# Fitting an antibody to an HTH HARE-type domain

The target is an HTH HARE-type domain-containing protein from Actinomycetota, possibly just one domain of the full protein. The site spans two helices, the loop and short strand between them, and the end of the chain.

Target sequence: MKSLRRPHNELKNAMREHLGSLNGGEASIAEIKESVKPIIGTAPDSSYRSALQDKRYFERVKPGVFRLRE

Starting antibody Fv: VH: EVQLVQSGAEVKKPGSSVKVSCKASGYTFPPYAIHWVRQAPGQGLEWIGEILSNSERTNYNQKFKDRATLTVDKSTSTAYMELSSLRSEDTAVYYCARLNFYFLDPSFGAIWGQGTLVTVSS VL: DIQMTQSPSSVSASVGDRVTITCKASQGIRSWLAWYQQKPGKSPKLLIYAAKNLASGVPSRFSDSGSGTDFTLTISSLQPEDFATYFCQQSYSTPSTFGGGTKVEIK

The two are predicted to dock like this:
Amino acid sequence: MKSLRRPHNELKNAMREHLGSLNGGEASIAEIKESVKPIIGTAPDSSYRSALQDKRYFERVKPGVFRLRE
Amino acid sequence: EVQLVQSGAEVKKPGSSVKVSCKASGYTFPPYAIHWVRQAPGQGLEWIGEILSNSERTNYNQKFKDRATLTVDKSTSTAYMELSSLRSEDTAVYYCARLNFYFLDPSFGAIWGQGTLVTVSS
Amino acid sequence: DIQMTQSPSSVSASVGDRVTITCKASQGIRSWLAWYQQKPGKSPKLLIYAAKNLASGVPSRFSDSGSGTDFTLTISSLQPEDFATYFCQQSYSTPSTFGGGTKVEIK
Repeated sequence: MKSLRRPHNELKNAMREHLGSLNGGEASIAEIKESVKPIIGTAPDSSYRSALQDKRYFERVKPGVFRLRE
Repeated sequence: EVQLVQSGAEVKKPGSSVKVSCKASGYTFPPYAIHWVRQAPGQGLEWIGEILSNSERTNYNQKFKDRATLTVDKSTSTAYMELSSLRSEDTAVYYCARLNFYFLDPSFGAIWGQGTLVTVSS
Repeated sequence: DIQMTQSPSSVSASVGDRVTITCKASQGIRSWLAWYQQKPGKSPKLLIYAAKNLASGVPSRFSDSGSGTDFTLTISSLQPEDFATYFCQQSYSTPSTFGGGTKVEIK
């Protein structure tokens, strides 16, 4: 059996919890990765970028910077 | 048990600096934003700033940016707030807090330190 | 800065009373509002986060209604342990700001 990608819900939820702990809920992709990596382990950059496409939870403030929509 | 334990009360003279410590225990891997908030006697709460304990990036209330310095020692899980050029109106209880407004797991709710009274008097 | 105007500044009430406390933000903060309870000499205790979610261990007599700019904390039937000061906080934009507080006192 091949190793599976980490589920988007696990990564996405860790990203939401991290942003929710910040005033304004805003951080760069680099800051989000650094903060959630100890929780979920290593994941590809494409997984972070794919998770951030979920406009129910995230909005882009400027290139490479996102905030929690909720 | 998740705790934020702060250093003890301080009495300072005008023009000096104070450095308050805030030691985190009971958690290793939630997101680590530590917020600093003060409360003057009989008054409301005032947000000083936040620090990301992993990246050590800071975000300050403009009111304090020239006098406040937030730091972290990751090896001891301790956050610090230094306030310089103290005045009598800086007399307050200073809190560190893990403030979470959007959490899916209830265990990541808000945690406040016990507070540190800083008295500034001549 | 987003100003949080909290009212009333104090209320005198009896056990069993319904108490309402309002916070009005000077601009929209979506649901980035929290309510805290604070007793003398103690640090704040979180009651409600993200405008409508009850924090763990908080009794169901506490609730929030509102979004955007107008928020109301309700205590449906006041209990002896509820005599305290209550604060709202917005964390929608920097700096985070707090309401001035509402002291709930025994009548």

Numbering is sequential along each chain. Antibody residues carry VH or VL, and unprefixed residues belong to the target. All structures and binding effects here are computed, not measured.

In the starting model, the target's loop from Gly20 to Gly24 hydrogen bonds with both antibody chains. VH also meets the helices, while VL reaches Arg67 through Glu70. Each trial mutates the running best, initially this design.

## 1. What does VH Asn100Gly do?

It is predicted to be tolerated, leaving the running best unchanged. This CDR-H3 asparagine only grazes Gly20 and Ser21, and glycine still brushes Gly20, so the side chain appears to contribute little.

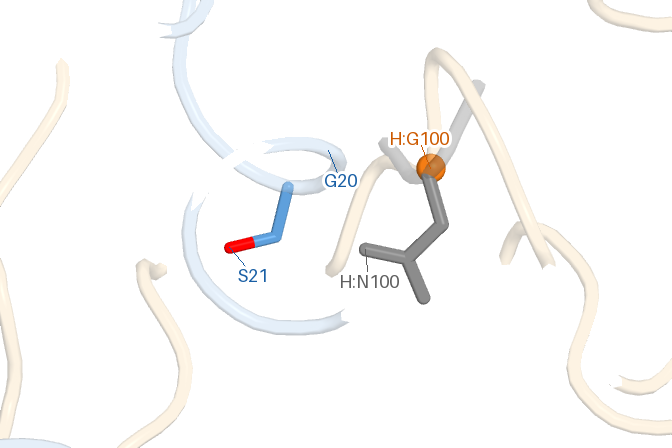
VH Asn100Gly near Gly20 and Ser21, with the old side chain gray, the new residue orange and the target blue. Only one of the repeated predictions is pictured each time, with dashes for its possible hydrogen bonds; some don't hold up in repeat predictions, and the text doesn't count them.

## 2. How does VH Leu99Tyr + VL Tyr92Trp + VL Pro95His fare?

It ranks far lower and is dropped. Beforehand, VL Tyr92 in CDR-L3 rests against Arg67 and hydrogen bonds to it through its own backbone, while VH Leu99 and VL Pro95 skim the target's loop. All three replacements are bulkier, so crowding is plausible, but the variant has no reliable pose to confirm it.

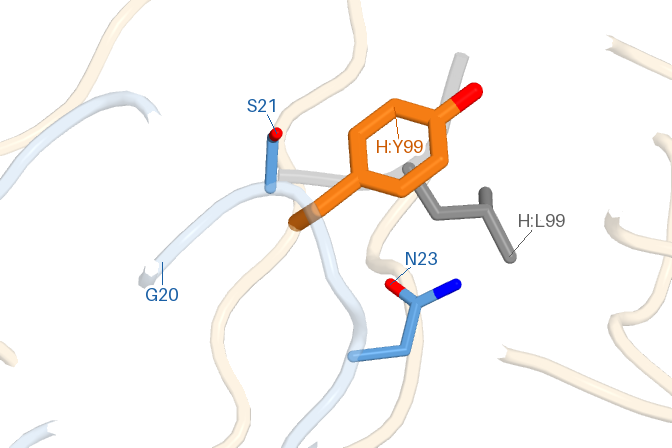
VH Leu99Tyr beside Gly20, Ser21 and Asn23.

## 3. Does VH Pro30Met matter?

It scores level with the running best and is not kept. Neither residue makes lasting target contact from this CDR-H1 position. Elsewhere, VL Tyr92 loses its hydrogen bond to Arg67 at no evident cost.

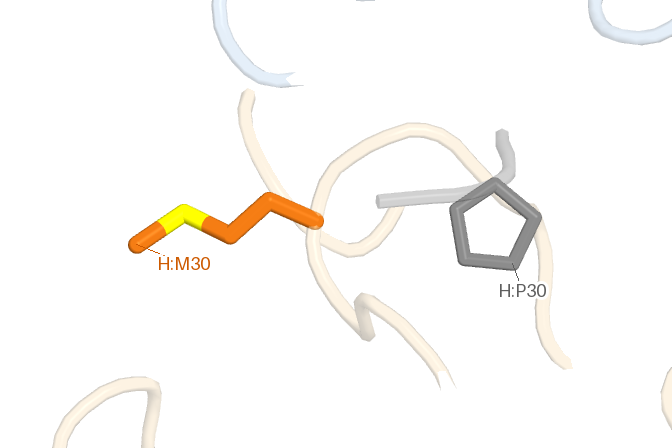
VH Pro30Met, with the old binder laid onto the new pose.

## 4. What about VL Trp32Tyr?

The mutation is predicted to be damaging and is discarded. This CDR-L1 tryptophan lies against Gly25, Leu68 and Glu70 and hydrogen bonds to the Glu70 backbone. Tyrosine's ring may fit that space poorly, though its placement is too uncertain to tell.

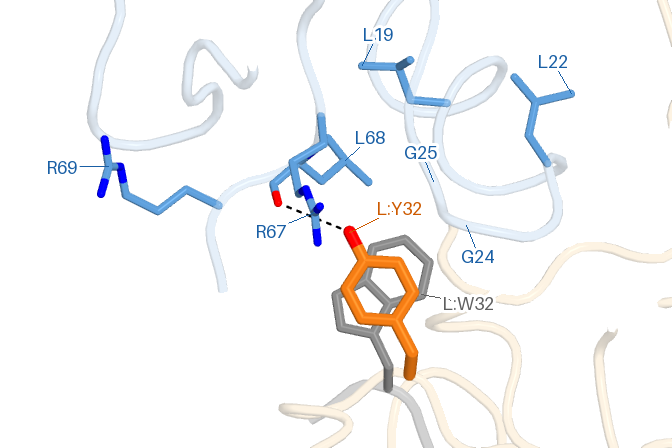
VL Trp32Tyr near Gly24, Gly25, Arg67 and Leu68.

## 5. Where does VH Leu104Ile + VL Trp32Arg land?

It ranks higher and becomes the running best. In CDR-H3, VH Ile104 preserves leucine's contacts with Asn13, Arg16 and Glu17. VL Arg32 forms a salt bridge with Glu70 and hydrogen bonds to the backbones of Gly24 and Leu68.

Those polar contacts may offset its proximity to the positive Arg67 and the loss of VL Tyr92's contacts there, but neither mutation is tested alone.

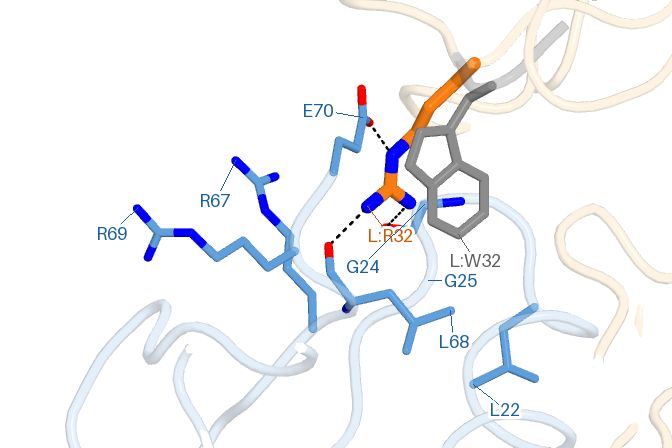
VL Trp32Arg among Gly24, Arg67, Leu68 and Glu70.

## 6. What follows from VH Tyr32Lys + VH Phe101Tyr + VH Tyr102Leu?

The combination scores below the running best, which stays. VH Lys32 gains a salt bridge to Glu17, and VH Tyr101 keeps phenylalanine's contacts. VH Leu102 still touches Leu68 and adds a backbone hydrogen bond with Gly20, but gives up Arg16. These mixed changes do not identify a cause.

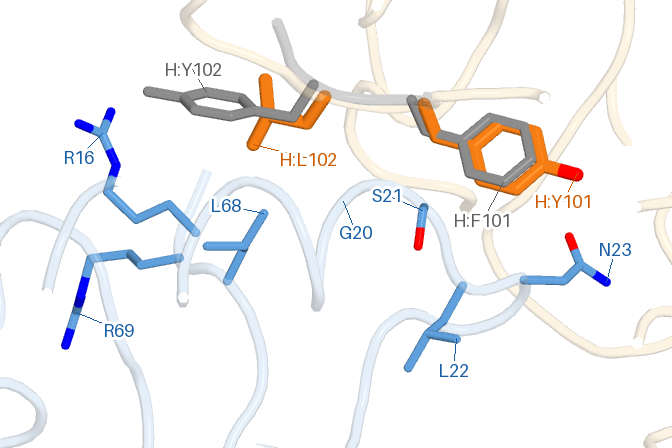
VH Phe101Tyr and VH Tyr102Leu near Arg16, Gly20 through Asn23, and Leu68.

## 7. What happens with VH Pro31Leu?

It scores far above the running best and takes its place. Proline in this CDR-H1 position touches His18, Ser35 and Ile39. Leucine trades Ser35 for Val36 while keeping the others, including the hydrogen bond from its backbone to His18. Its longer, branched side chain probably fills the hydrophobic patch between the helices more completely.

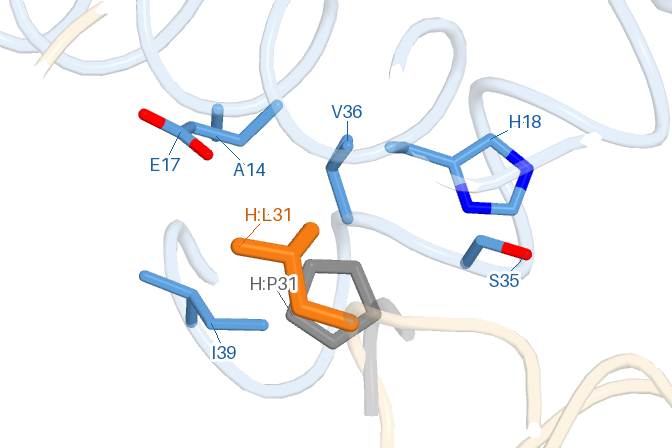
VH Pro31Leu beside His18, Ser35, Val36 and Ile39.

## 8. How does VH Asn54Ala + VL Arg30Ser + VL Arg32Lys compare?

This set is predicted to be advantageous and is carried forward. In CDR-H2, VH Ala54 swaps a hydrogen bond to the Glu34 backbone for packing against Glu34 and Ser35. The framework's VH Lys74 gains a salt bridge to Glu34.

VL Ser30 hydrogen bonds to Glu70, which VL Lys32 hardly reaches. Salt bridges to Glu59 and Glu70 disappear, but so do two close approaches to the like-charged Arg67. Reduced repulsion may help, although the credit cannot be divided.

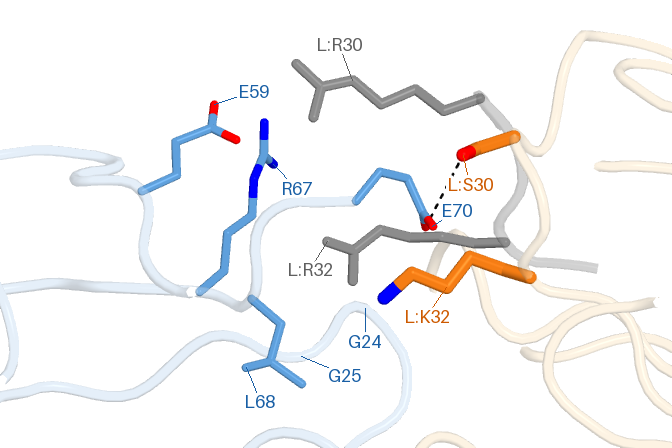
VL Arg30Ser and VL Arg32Lys near Glu59, Arg67 and Glu70.

## 9. Does VH Ile104Val + VL Ser30Arg change things?

It ranks about the same, so the running best stands. VH Val104 covers the same three helix residues as isoleucine. VL Arg30 returns near Arg67 and touches Glu70 without recovering its salt bridges, suggesting that this charge alone is not decisive.

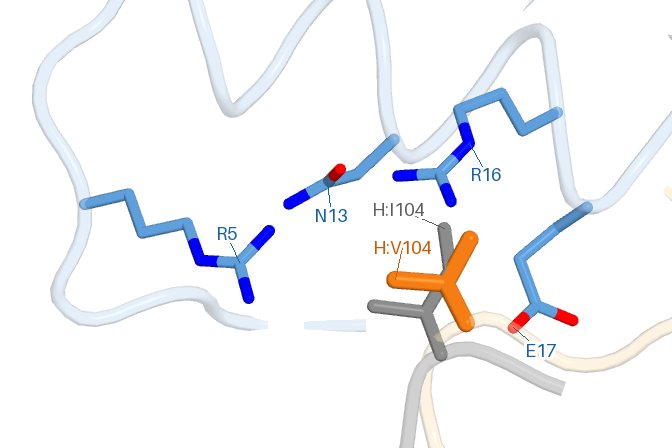
VH Ile104Val beside Asn13, Arg16 and Glu17.

## 10. What comes of VH Tyr102Leu + VH Asp105Ser + VH Ser107Asn?

These CDR-H3 mutations are predicted to be tolerated, but are not adopted. VH Leu102 retains Leu68 and loses the hydrogen bond to Arg16, while the other two positions have little or no target contact either way. That bond looks dispensable, which makes leucine a less likely sole cause of trial 6's decline.

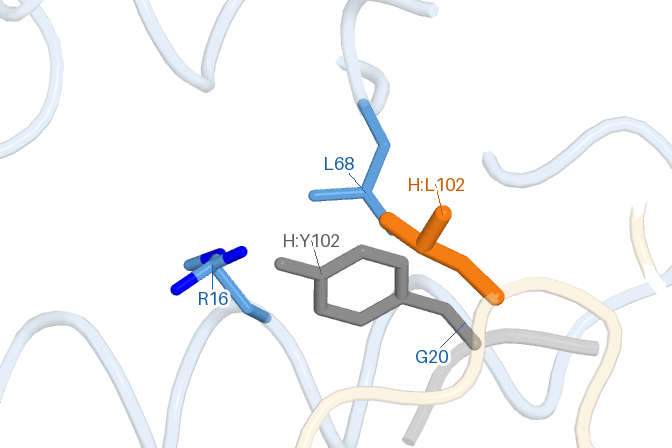
VH Tyr102Leu with Arg16, Gly20 and Leu68.

## 11. How does VH Tyr102Asp + VL Ser91Gly turn out?

It scores far below the running best and is rejected. The pose shifts and both positions disengage: VH Asp102 from Arg16 and Leu68, and VL Gly91 from the backbone of Gly24. Aspartate is a poor partner for hydrophobic Leu68, and glycine may loosen CDR-L3. Either could be responsible.

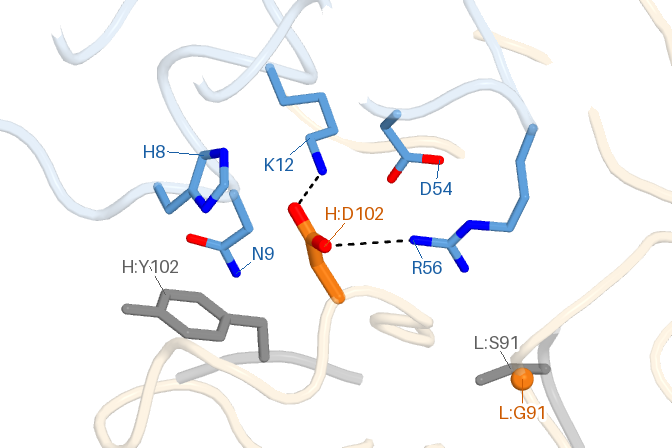
VH Tyr102Asp + VL Ser91Gly near His8, Asn9, Lys12, Asp54 and Arg56, with the old binder laid onto the new pose.

## 12. What does VH Phe101Asn + VL Lys32Tyr bring?

The pair is predicted to be severely damaging and is left behind. VH Phe101 lies against Ser21 and Leu22 and pairs its backbone with Gly20, whereas VL Lys32 only brushes Glu70. The variant cannot be placed with confidence. Losing the phenyl ring may matter, but VL Tyr32 is also suspect after trial 4.

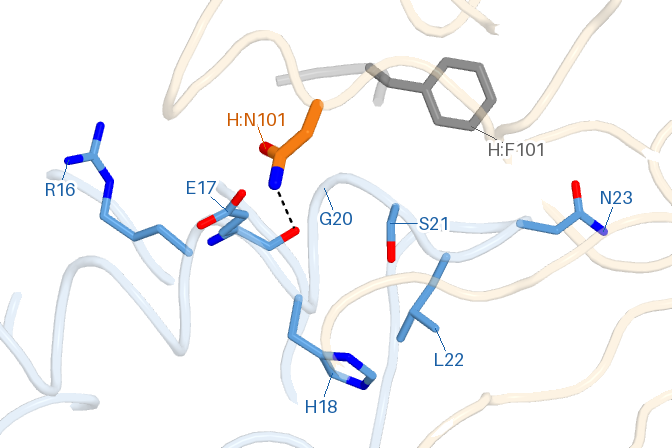
VH Phe101Asn near Gly20, Ser21 and Leu22.

## 13. Where does VH Leu31Asn + VL Ser96Thr rank?

It ranks far lower and is set aside, with no dependable pose. Polar asparagine probably suits Val36 and Ile39 poorly, consistent with trial 7. VL Ser96 merely grazes Asn23, though its mutation may also contribute.

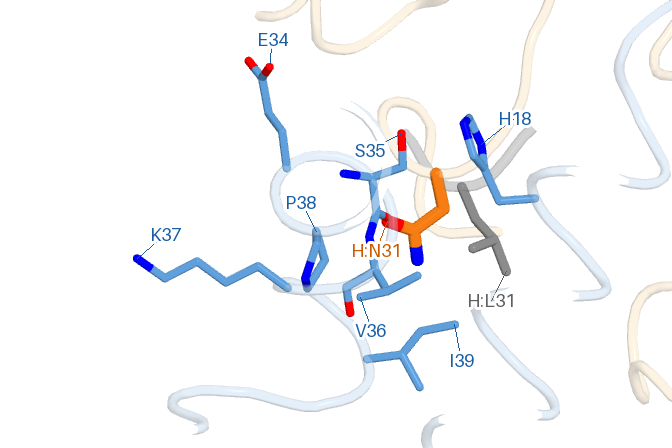
VH Leu31Asn near His18, Val36 and Ile39, with the variant laid onto the earlier pose.

## 14. What is the effect of VH Leu99Asn?

It scores far below the running best and is not retained. Both side chains make only glancing contact with Gly20 and Ser21, yet nearby VH Phe101 loses its packing against Ser21 and Leu22. Leucine probably supports the shape of CDR-H3, a role that the bulkier tyrosine of trial 2 may also fill poorly.

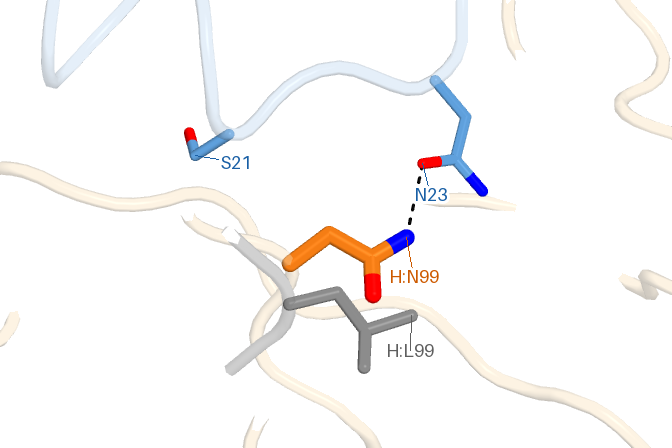
VH Leu99Asn beside Ser21 and Asn23.

## 15. How does VH His35Leu + VH Ser55His perform?

It ranks lower, and the running best holds. VH Leu35 cannot make histidine's hydrogen bond to the Ser21 backbone and scarcely reaches Asn23, which also loses its bonds to VL Ser93 and VL Thr94. VH His55 keeps contact with Glu31 and adds Glu34. The disrupted polar network seems the likelier cause, though it is not isolated.

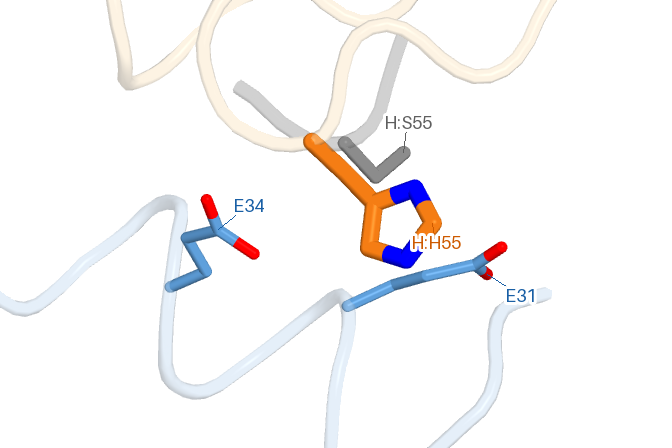
VH Ser55His beside Glu31 and Glu34.

## What does this target want from a binder?

The overall best comes from trial 8 and ranks far higher than the start, with a confidently predicted interface. It carries VH Pro31Leu + VH Asn54Ala + VH Leu104Ile + VL Arg30Ser + VL Trp32Lys.

Final sequence: VH: EVQLVQSGAEVKKPGSSVKVSCKASGYTFPLYAIHWVRQAPGQGLEWIGEILSASERTNYNQKFKDRATLTVDKSTSTAYMELSSLRSEDTAVYYCARLNFYFIDPSFGAIWGQGTLVTVSS VL: DIQMTQSPSSVSASVGDRVTITCKASQGISSKLAWYQQKPGKSPKLLIYAAKNLASGVPSRFSDSGSGTDFTLTISSLQPEDFATYFCQQSYSTPSTFGGGTKVEIK

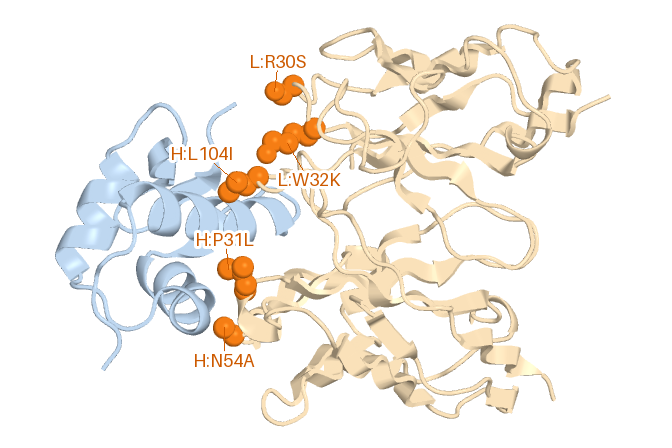
The final complex, with the target pale blue, the binder pale orange and the mutated side chains as orange spheres.

The predictions favor hydrophobic contacts around a polar center. The clearest gain is leucine at VH 31, against His18, Val36 and Ile39. In CDR-H3, they favor VH Leu99 as a likely support, VH Phe101 against Ser21 and Leu22, tyrosine or leucine at VH 102 against Leu68, and a branched aliphatic residue at VH 104.

At the center, the preferred design keeps hydrogen bonds to the target's loop from VH His35, VH Glu50, VL Ser91, VL Ser93 and VL Thr94. At the edge, VH Arg57 and VH Lys74 pair with Glu31 and Glu34, while salt bridges from CDR-L1 appear optional.

The predictions argue against asparagine at VH 99 and tyrosine at VL 32. With less certainty, since these mutations come in pairs, they also discourage small polar residues at VH 31, 101 and 102, leucine at VH 35 and glycine at VL 91.